# Designing a nanobody against a Chloroflexota cyclase

The target is a cyclase from Chloroflexota, or possibly one domain of it: MNVKVIVSFEVEDWGHFKEKFDSFEPFRTEAGITANAHKQVGTANTVFIIGDAPSIEAFQAFSGSDAQAERMTSAGVKSAPNVVVLES

The starting nanobody, numbered sequentially along its chain: EVQLVESGGGLVQTGDSLRLSCAASGSDLRFMVAAWFRQAPGKQRELVARVDPVGGTEYADFAKVRFTISRDTAKQTVYLQMSSLRPEDTAVYYCAVRYFQFKYWGQGTQVTVSS

In silico complex, binder last:
């Protein structure tokens, strides 16, 4: 059951985050996930990720993996995320 | 803010069972890795068990047969069921959760197993 996912967090630097995030697309594709990153208007470093996953379980497995934690560290994520999962 | 509060520790005898609970607030266990660690006096803190957001589990060798990690995401609670307890299981037991790279710890609950 496909879901839409909205994830938000603070980053150290938007440009660095965006570059890393884009470079990690193959890992999202492998998990069946597509996503785009957006900087919130009026902020320097607040990021929203809007994406689609084939199921909530697929998102949970991807987002909760050690590999994803390492990627978010390398991308300069500096706060725990807020996560919203929606029906599609 | 994420807060974790352990309970259920105490003094028990060899062979007893004990269930530890960890109440999580300010968090959503559906998207977090949850774990129990323990630390005996003079020793390093060590993993006991962990459970990932999809329910996959990992256990330390000493815990594989005797301990079970579980969670209730509706109650936002993590459990550790311990059975066949031994004096070497005496330690402070800590609940932990991880969201991305951010880790949160409880204050710990003492488990003491007498001969």
């Amino acid at each position: 059951m496909n879901v839409k996912v909205i994830v938000s967090f603070e980053v150290e630097d938007w440009g660095h985050f965006k570059e890393k995030f884009d470079s990690f697309e193959p890992f999202r594709t492998e998990a069946g996930i597509t996503a785009n990153a957006h900087k919130q208007v009026g902020t320097a470093n607040t990021v929203f990720i809007i994406g689609d996953a084939p199921s909530i379980e697929a998102f949970q497995a991807f987002s909760g993996s050690d590999a994803q934690a390492e990627r978010m560290t390398s991308a300069g994520v500096k706060s725990a995320p807020n996560v919203v999962v929606l029906e599609s | 803010e994420v807060q974790l509060v352990e309970s259920g520790g105490g003094l028990v005898q060899t062979g007893d069972s004990l269930r530890l609970s960890c109440a999580a607030s300010g968090s959503d266990l559906r998207f977090m890795v949850a774990a129990w660690f323990r630390q005996a006096p003079g020793k390093q803190r060590e993993l006991v068990a962990r459970v990932d957001p999809v329910g996959g589990t990992e256990y330390a060798d000493f815990a594989k047969v005797r301990f079970t990690i579980s969670r209730d995401t509706a109650k936002q609670t993590v459990y550790l069921q311990m059975s066949s307890l031994r004096p070497e299981d005496t330690a402070v037991y800590y609940c932990a959760v991880r969201y991305f790279q951010f880790k949160y710890w409880g204050q710990g609950t003492q488990v003491t197993v007498s001969s």

Every structure and binding outcome here comes from computation, not experiment.

## 1. What do R30P and Y99F do?

The nanobody's R30, in CDR1, hydrogen-bonds through its backbone to target Q60, while Y99, in CDR3, rests on target P81 and V83. With both substitutions, predicted binding is improved, and this becomes the parent sequence. Both positions keep their contacts, so the gain has no obvious source, though proline may steady the loop.

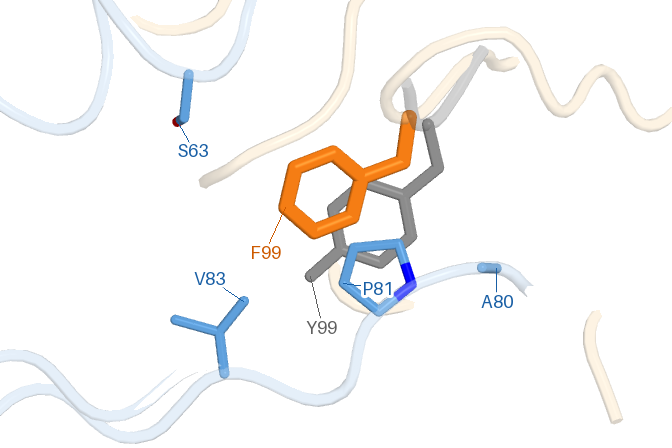
Y99F beside target P81 and V83, with the old side chain gray, the new one orange and target residues blue. The close-ups each come from a single predicted structure, whose polar contacts are dashed; the text counts only contacts that most of the models share.

## 2. How do P30V, P53L and V54I fare?

P30 holds the backbone bond to target Q60. In CDR2, P53 lies against target Q60 and G64, and V54 against E57, Q60 and A61. Predicted binding is sharply reduced. V30 and L53 keep their contacts, but I54 only grazes the target and the nanobody's F100 leaves target F9 and M72. Extra bulk in CDR2 may shift the fit.

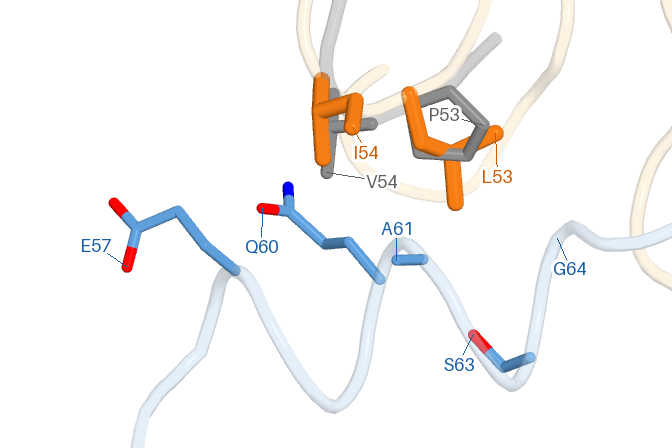
P53L and V54I near target E57, Q60, A61 and G64.

## 3. What about M32S with V54L?

M32, in CDR1, has no lasting target contact, and V54 touches target E57, Q60 and A61. The variant is predicted to bind more weakly. L54 meets the same residues, but CDR3 exchanges contacts, losing target F9 and T73 while gaining S63. The cost may lie in that rearrangement.

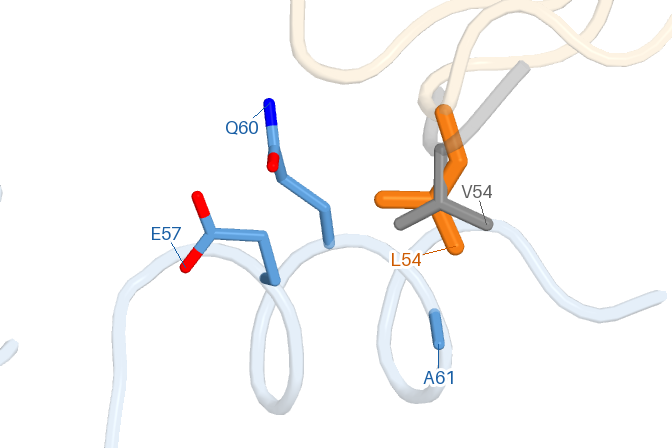
V54L with target E57, Q60 and A61.

## 4. What follows from R98L and Q101Y?

In CDR3, R98 forms a salt bridge with target D66 and a hydrogen bond to the G64 backbone. Q101 touches target T73 and bonds to the V77 backbone. Predicted binding is greatly reduced, and no reliable pose emerges. Leucine can make neither of arginine's polar interactions, a plausible cause, though tyrosine may contribute.

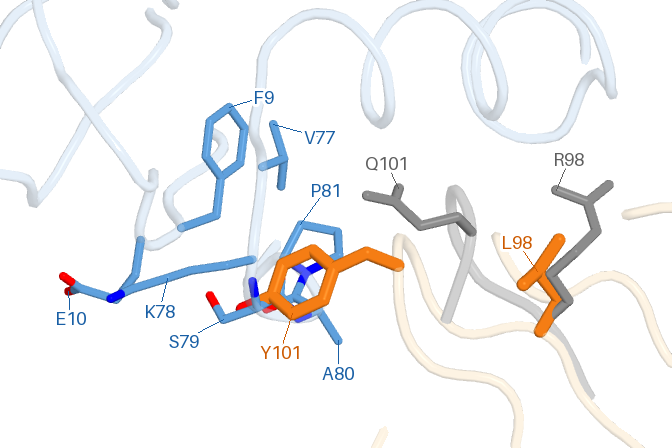
Q101Y and R98L, laid onto the earlier design's pose, near target F9, V77 and P81.

## 5. How do P30Q, P53L and F100I compare with the parent?

P30 and P53 both contact target Q60, P53 also meets G64, and F100 nestles against target F9, M72 and P81. The model predicts much weaker binding. Q30 adds a hydrogen bond to Q60 and L53 keeps its partners, but I100 trades F9 for A69. Isoleucine may fill this hydrophobic patch less well than a ring.

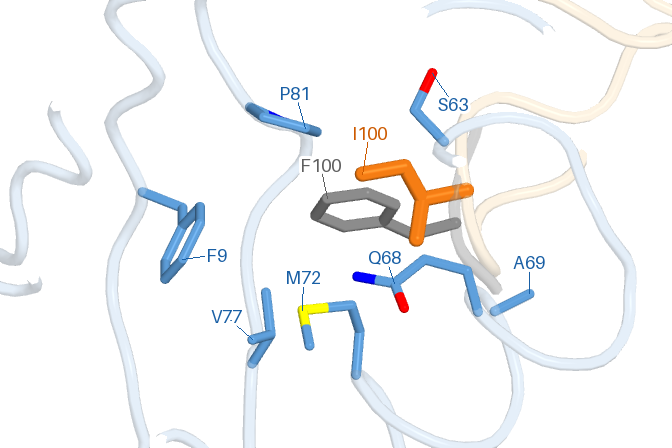
F100I among target F9, A69, M72 and P81.

## 6. What happens with P53I and F102M?

P53 sits on target Q60 and G64, while F102, in CDR3, covers the target loop from V77 to A80. Predicted binding is heavily reduced. Without a dependable pose, the cause is uncertain: losing proline's rigidity or phenylalanine's flat face could each matter.

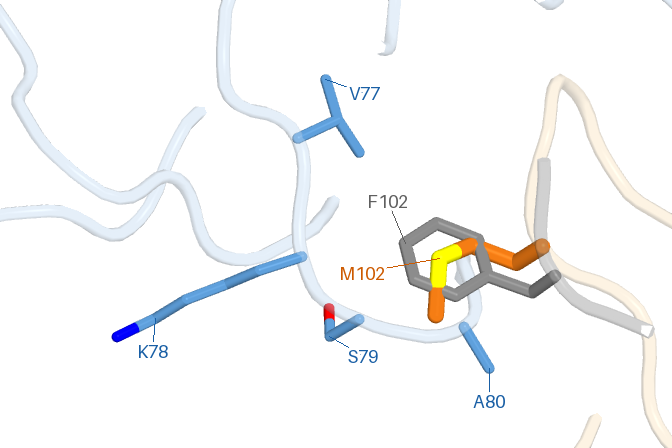
F102M by target V77, K78, S79 and A80.

## 7. Where do F31V, F100S and F102N lead?

F31, in CDR1, contacts target F59, Q60, V83 and V85. F100 meets target F9, M72 and P81, and F102 spans V77 to A80. This variant is predicted to bind far more weakly and has no convincing placement. Removing three rings probably strips away too much hydrophobic surface.

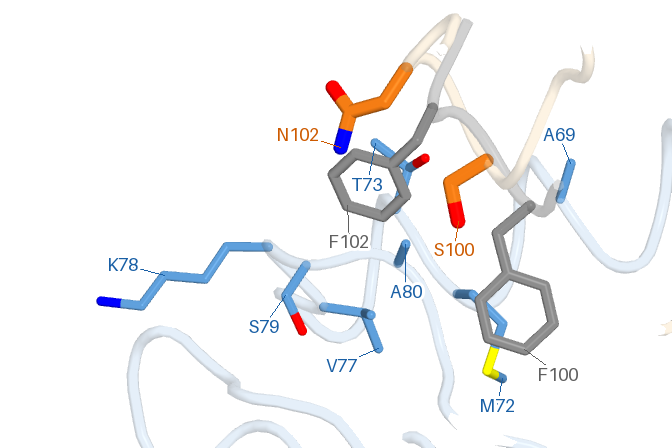
F100S and F102N near target M72 and V77 to A80.

## 8. What comes of M32S, F99Y and Q101W?

M32 makes no steady contact, F99 rests on target P81 and V83, and Q101 touches target T73 and bonds to the V77 backbone. Predicted binding is improved, and all three substitutions enter the parent sequence.

W101 reaches target F9, A69, M72, V77 and P81 and hydrogen-bonds to the S79 backbone, while its neighbor F100 now lies on target F59 and S63. S32 stays clear of the target and the restored Y99 keeps the same partners. Tryptophan, a broad ring with a hydrogen-bond donor, is the likeliest contributor, though it is not tested alone.

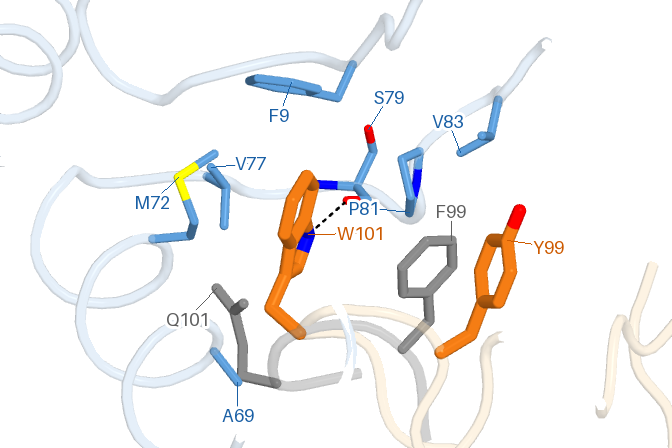
Q101W and F99Y with target F9, M72, V77, S79, P81 and V83.

## 9. What is the effect of Y99H and Y104L?

Y99 leans on target P81 and V83, and the nanobody's Y104 just brushes target A80. Predicted binding is strongly reduced. H99 keeps only P81, L104 has no stable contact, and the nanobody's F102 loses target S79. A smaller, more polar ring may suit the P81 and V83 surface poorly, although L104 could share responsibility.

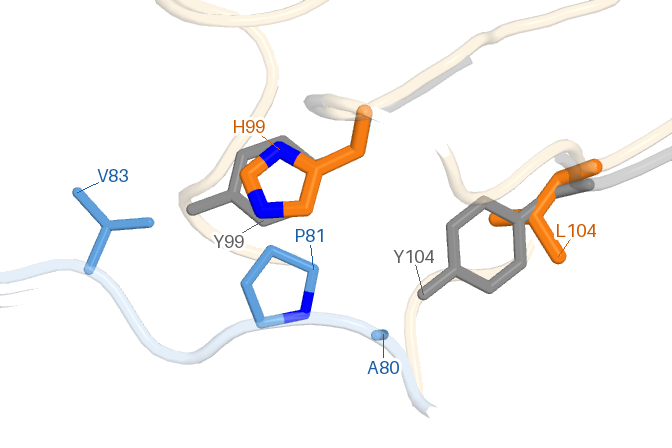
Y99H and Y104L near target A80, P81 and V83.

## 10. What does Y99D do on its own?

Here only the tyrosine over target P81 and V83 changes. The design is predicted to bind more weakly. D99 scarcely reaches P81 and loses V83, suggesting that a short, charged side chain cannot replace a ring on this nonpolar surface.

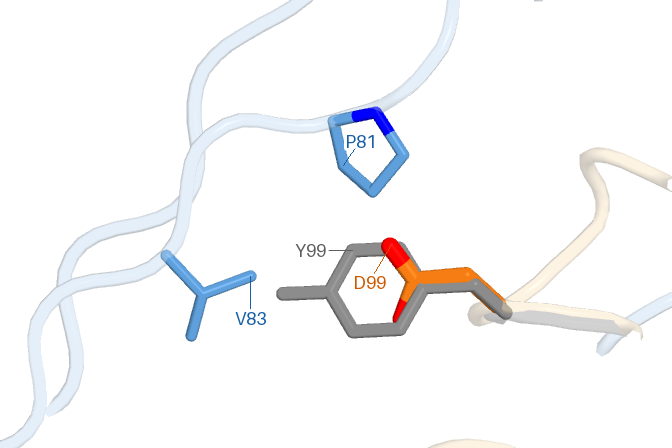
Y99D beside target P81 and V83.

## 11. How does V54Y pair with F100M?

In this parent, V54 touches only target A61, and F100 contacts target F59, S63, P81 and V83. Predicted binding is reduced. Y54 finds no steady partner, and M100 gains target V7 but loses F59 and V83. The nanobody's F31 also leaves target I56, F59 and Q60, with its L29 partly filling in. Both new side chains may fit less snugly.

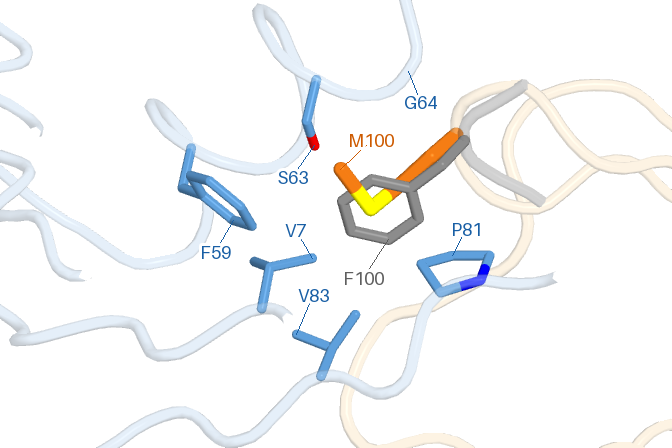
F100M among target V7, F59, S63, P81 and V83.

## 12. What do P53R and Y99R bring?

P53 lies against target Q60 and G64, and Y99 against target P81 and V83. With two arginines, predicted binding is severely reduced. R53 merely grazes target A61, R99 hardly meets tyrosine's partners, and the nanobody's F31 is displaced again. Neither charge finds an acidic partner to offset the lost packing, which probably explains the drop.

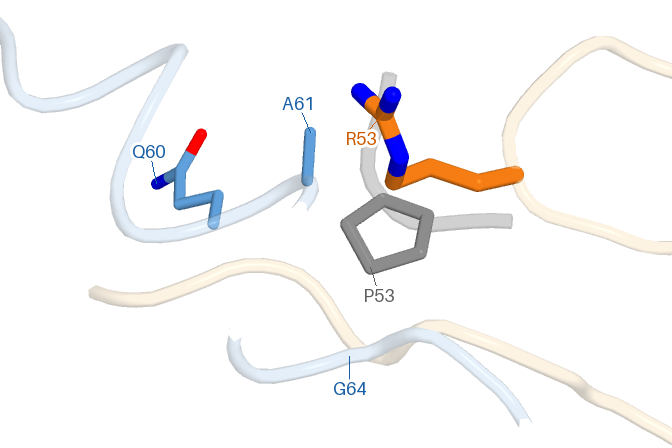
P53R near target Q60, A61 and G64.

## 13. What about Y99T and F100N?

Both original rings contact target P81 and V83, and F100 also meets F59 and S63. The pair of substitutions leaves predicted binding much reduced, with no trustworthy pose. Small polar side chains presumably cannot cover this largely hydrophobic area.

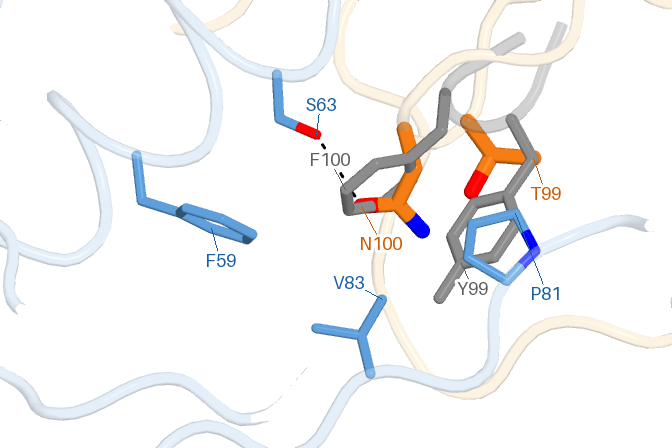
F100N and Y99T near target F59, S63, P81 and V83.

## 14. How does P53N fare alone?

Proline's compact ring sits on target Q60 and G64. With asparagine, the nanobody is predicted to bind more weakly. N53 bonds to the Q60 backbone, but proline's packing disappears and the nanobody's F31 loses target I56, F59 and Q60. Proline may help keep the neighboring CDR1 seated.

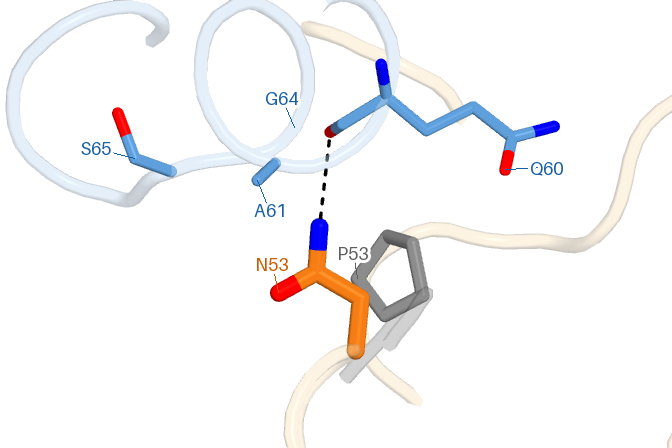
P53N with target Q60, A61 and G64.

## 15. What does V54L do by itself?

The parent's V54 contacts just target A61. With leucine, the design is predicted to bind more tightly and becomes the parent sequence. L54 reaches target E57 and Q60 as well, so its length probably helps it cover the helix. The same substitution is part of the setback in trial 3, where it adds no new partners and position 101 is still glutamine, so its value seems to depend on context.

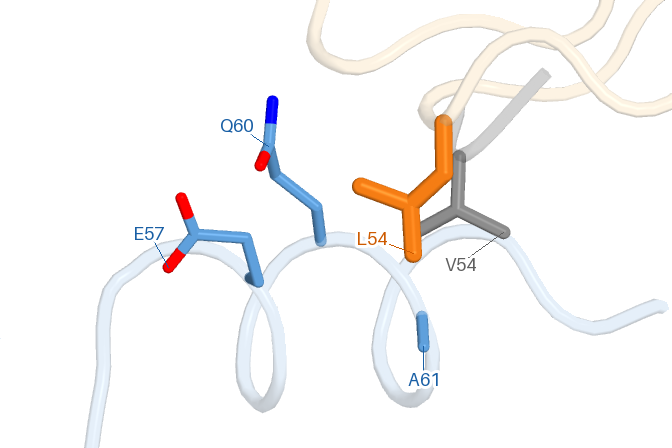
V54L with target E57, Q60 and A61.

## 16. What results from Y99Q and W101N?

Y99 rests on target P81 and V83. W101 contacts target F9, A69, M72, V77 and P81 and bonds to the S79 backbone. Predicted binding is markedly reduced. Q99 only skims P81, while N101 keeps A69 and M72 and bonds to target T73 and the V77 backbone. These hydrogen bonds apparently cannot replace two aromatic surfaces.

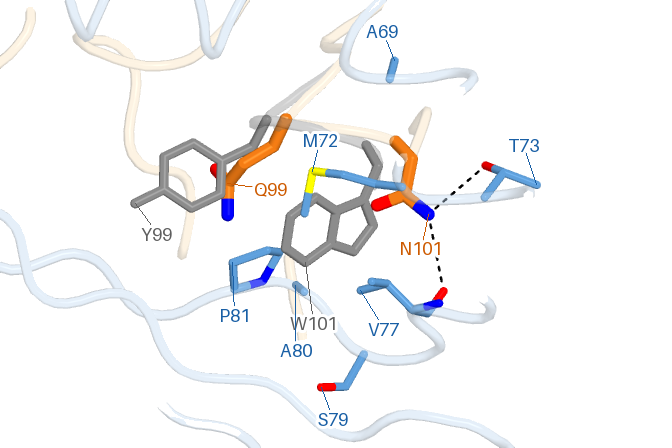
W101N and Y99Q near target A69, M72, T73, V77 and P81.

## What does this target want from a binder?

The best design comes from trial 15 and carries R30P, M32S, V54L and Q101W. It has a confidently modelled interface and is predicted to bind far more tightly than the start.

Its sequence: EVQLVESGGGLVQTGDSLRLSCAASGSDLPFSVAAWFRQAPGKQRELVARVDPLGGTEYADFAKVRFTISRDTAKQTVYLQMSSLRPEDTAVYYCAVRYFWFKYWGQGTQVTVSS

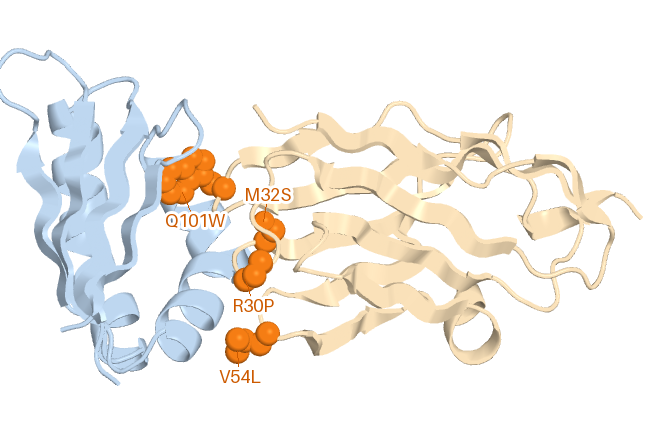
The final complex, with the target pale blue, the nanobody pale orange and side chains that differ from the start as orange spheres.

The predictions favor an aromatic run in CDR3: tyrosine or phenylalanine at 99 over target P81 and V83, F100 against target F59 and S63, W101 in the patch around target F9, M72 and V77, and F102 on target S79 and A80. Alongside it, the nanobody's R98 and R50 form salt bridges with target D66.

Along the target helix from I56 to G64, the models favor F31, a compact proline at 53 and, with this CDR3, leucine at 54, while P30 contributes a backbone hydrogen bond. They disfavor replacing P53 or trading the rings for small, polar or charged side chains, even when a new hydrogen bond forms. Most of these preferences rest on grouped substitutions, and only Y99D, P53N and V54L are tested singly.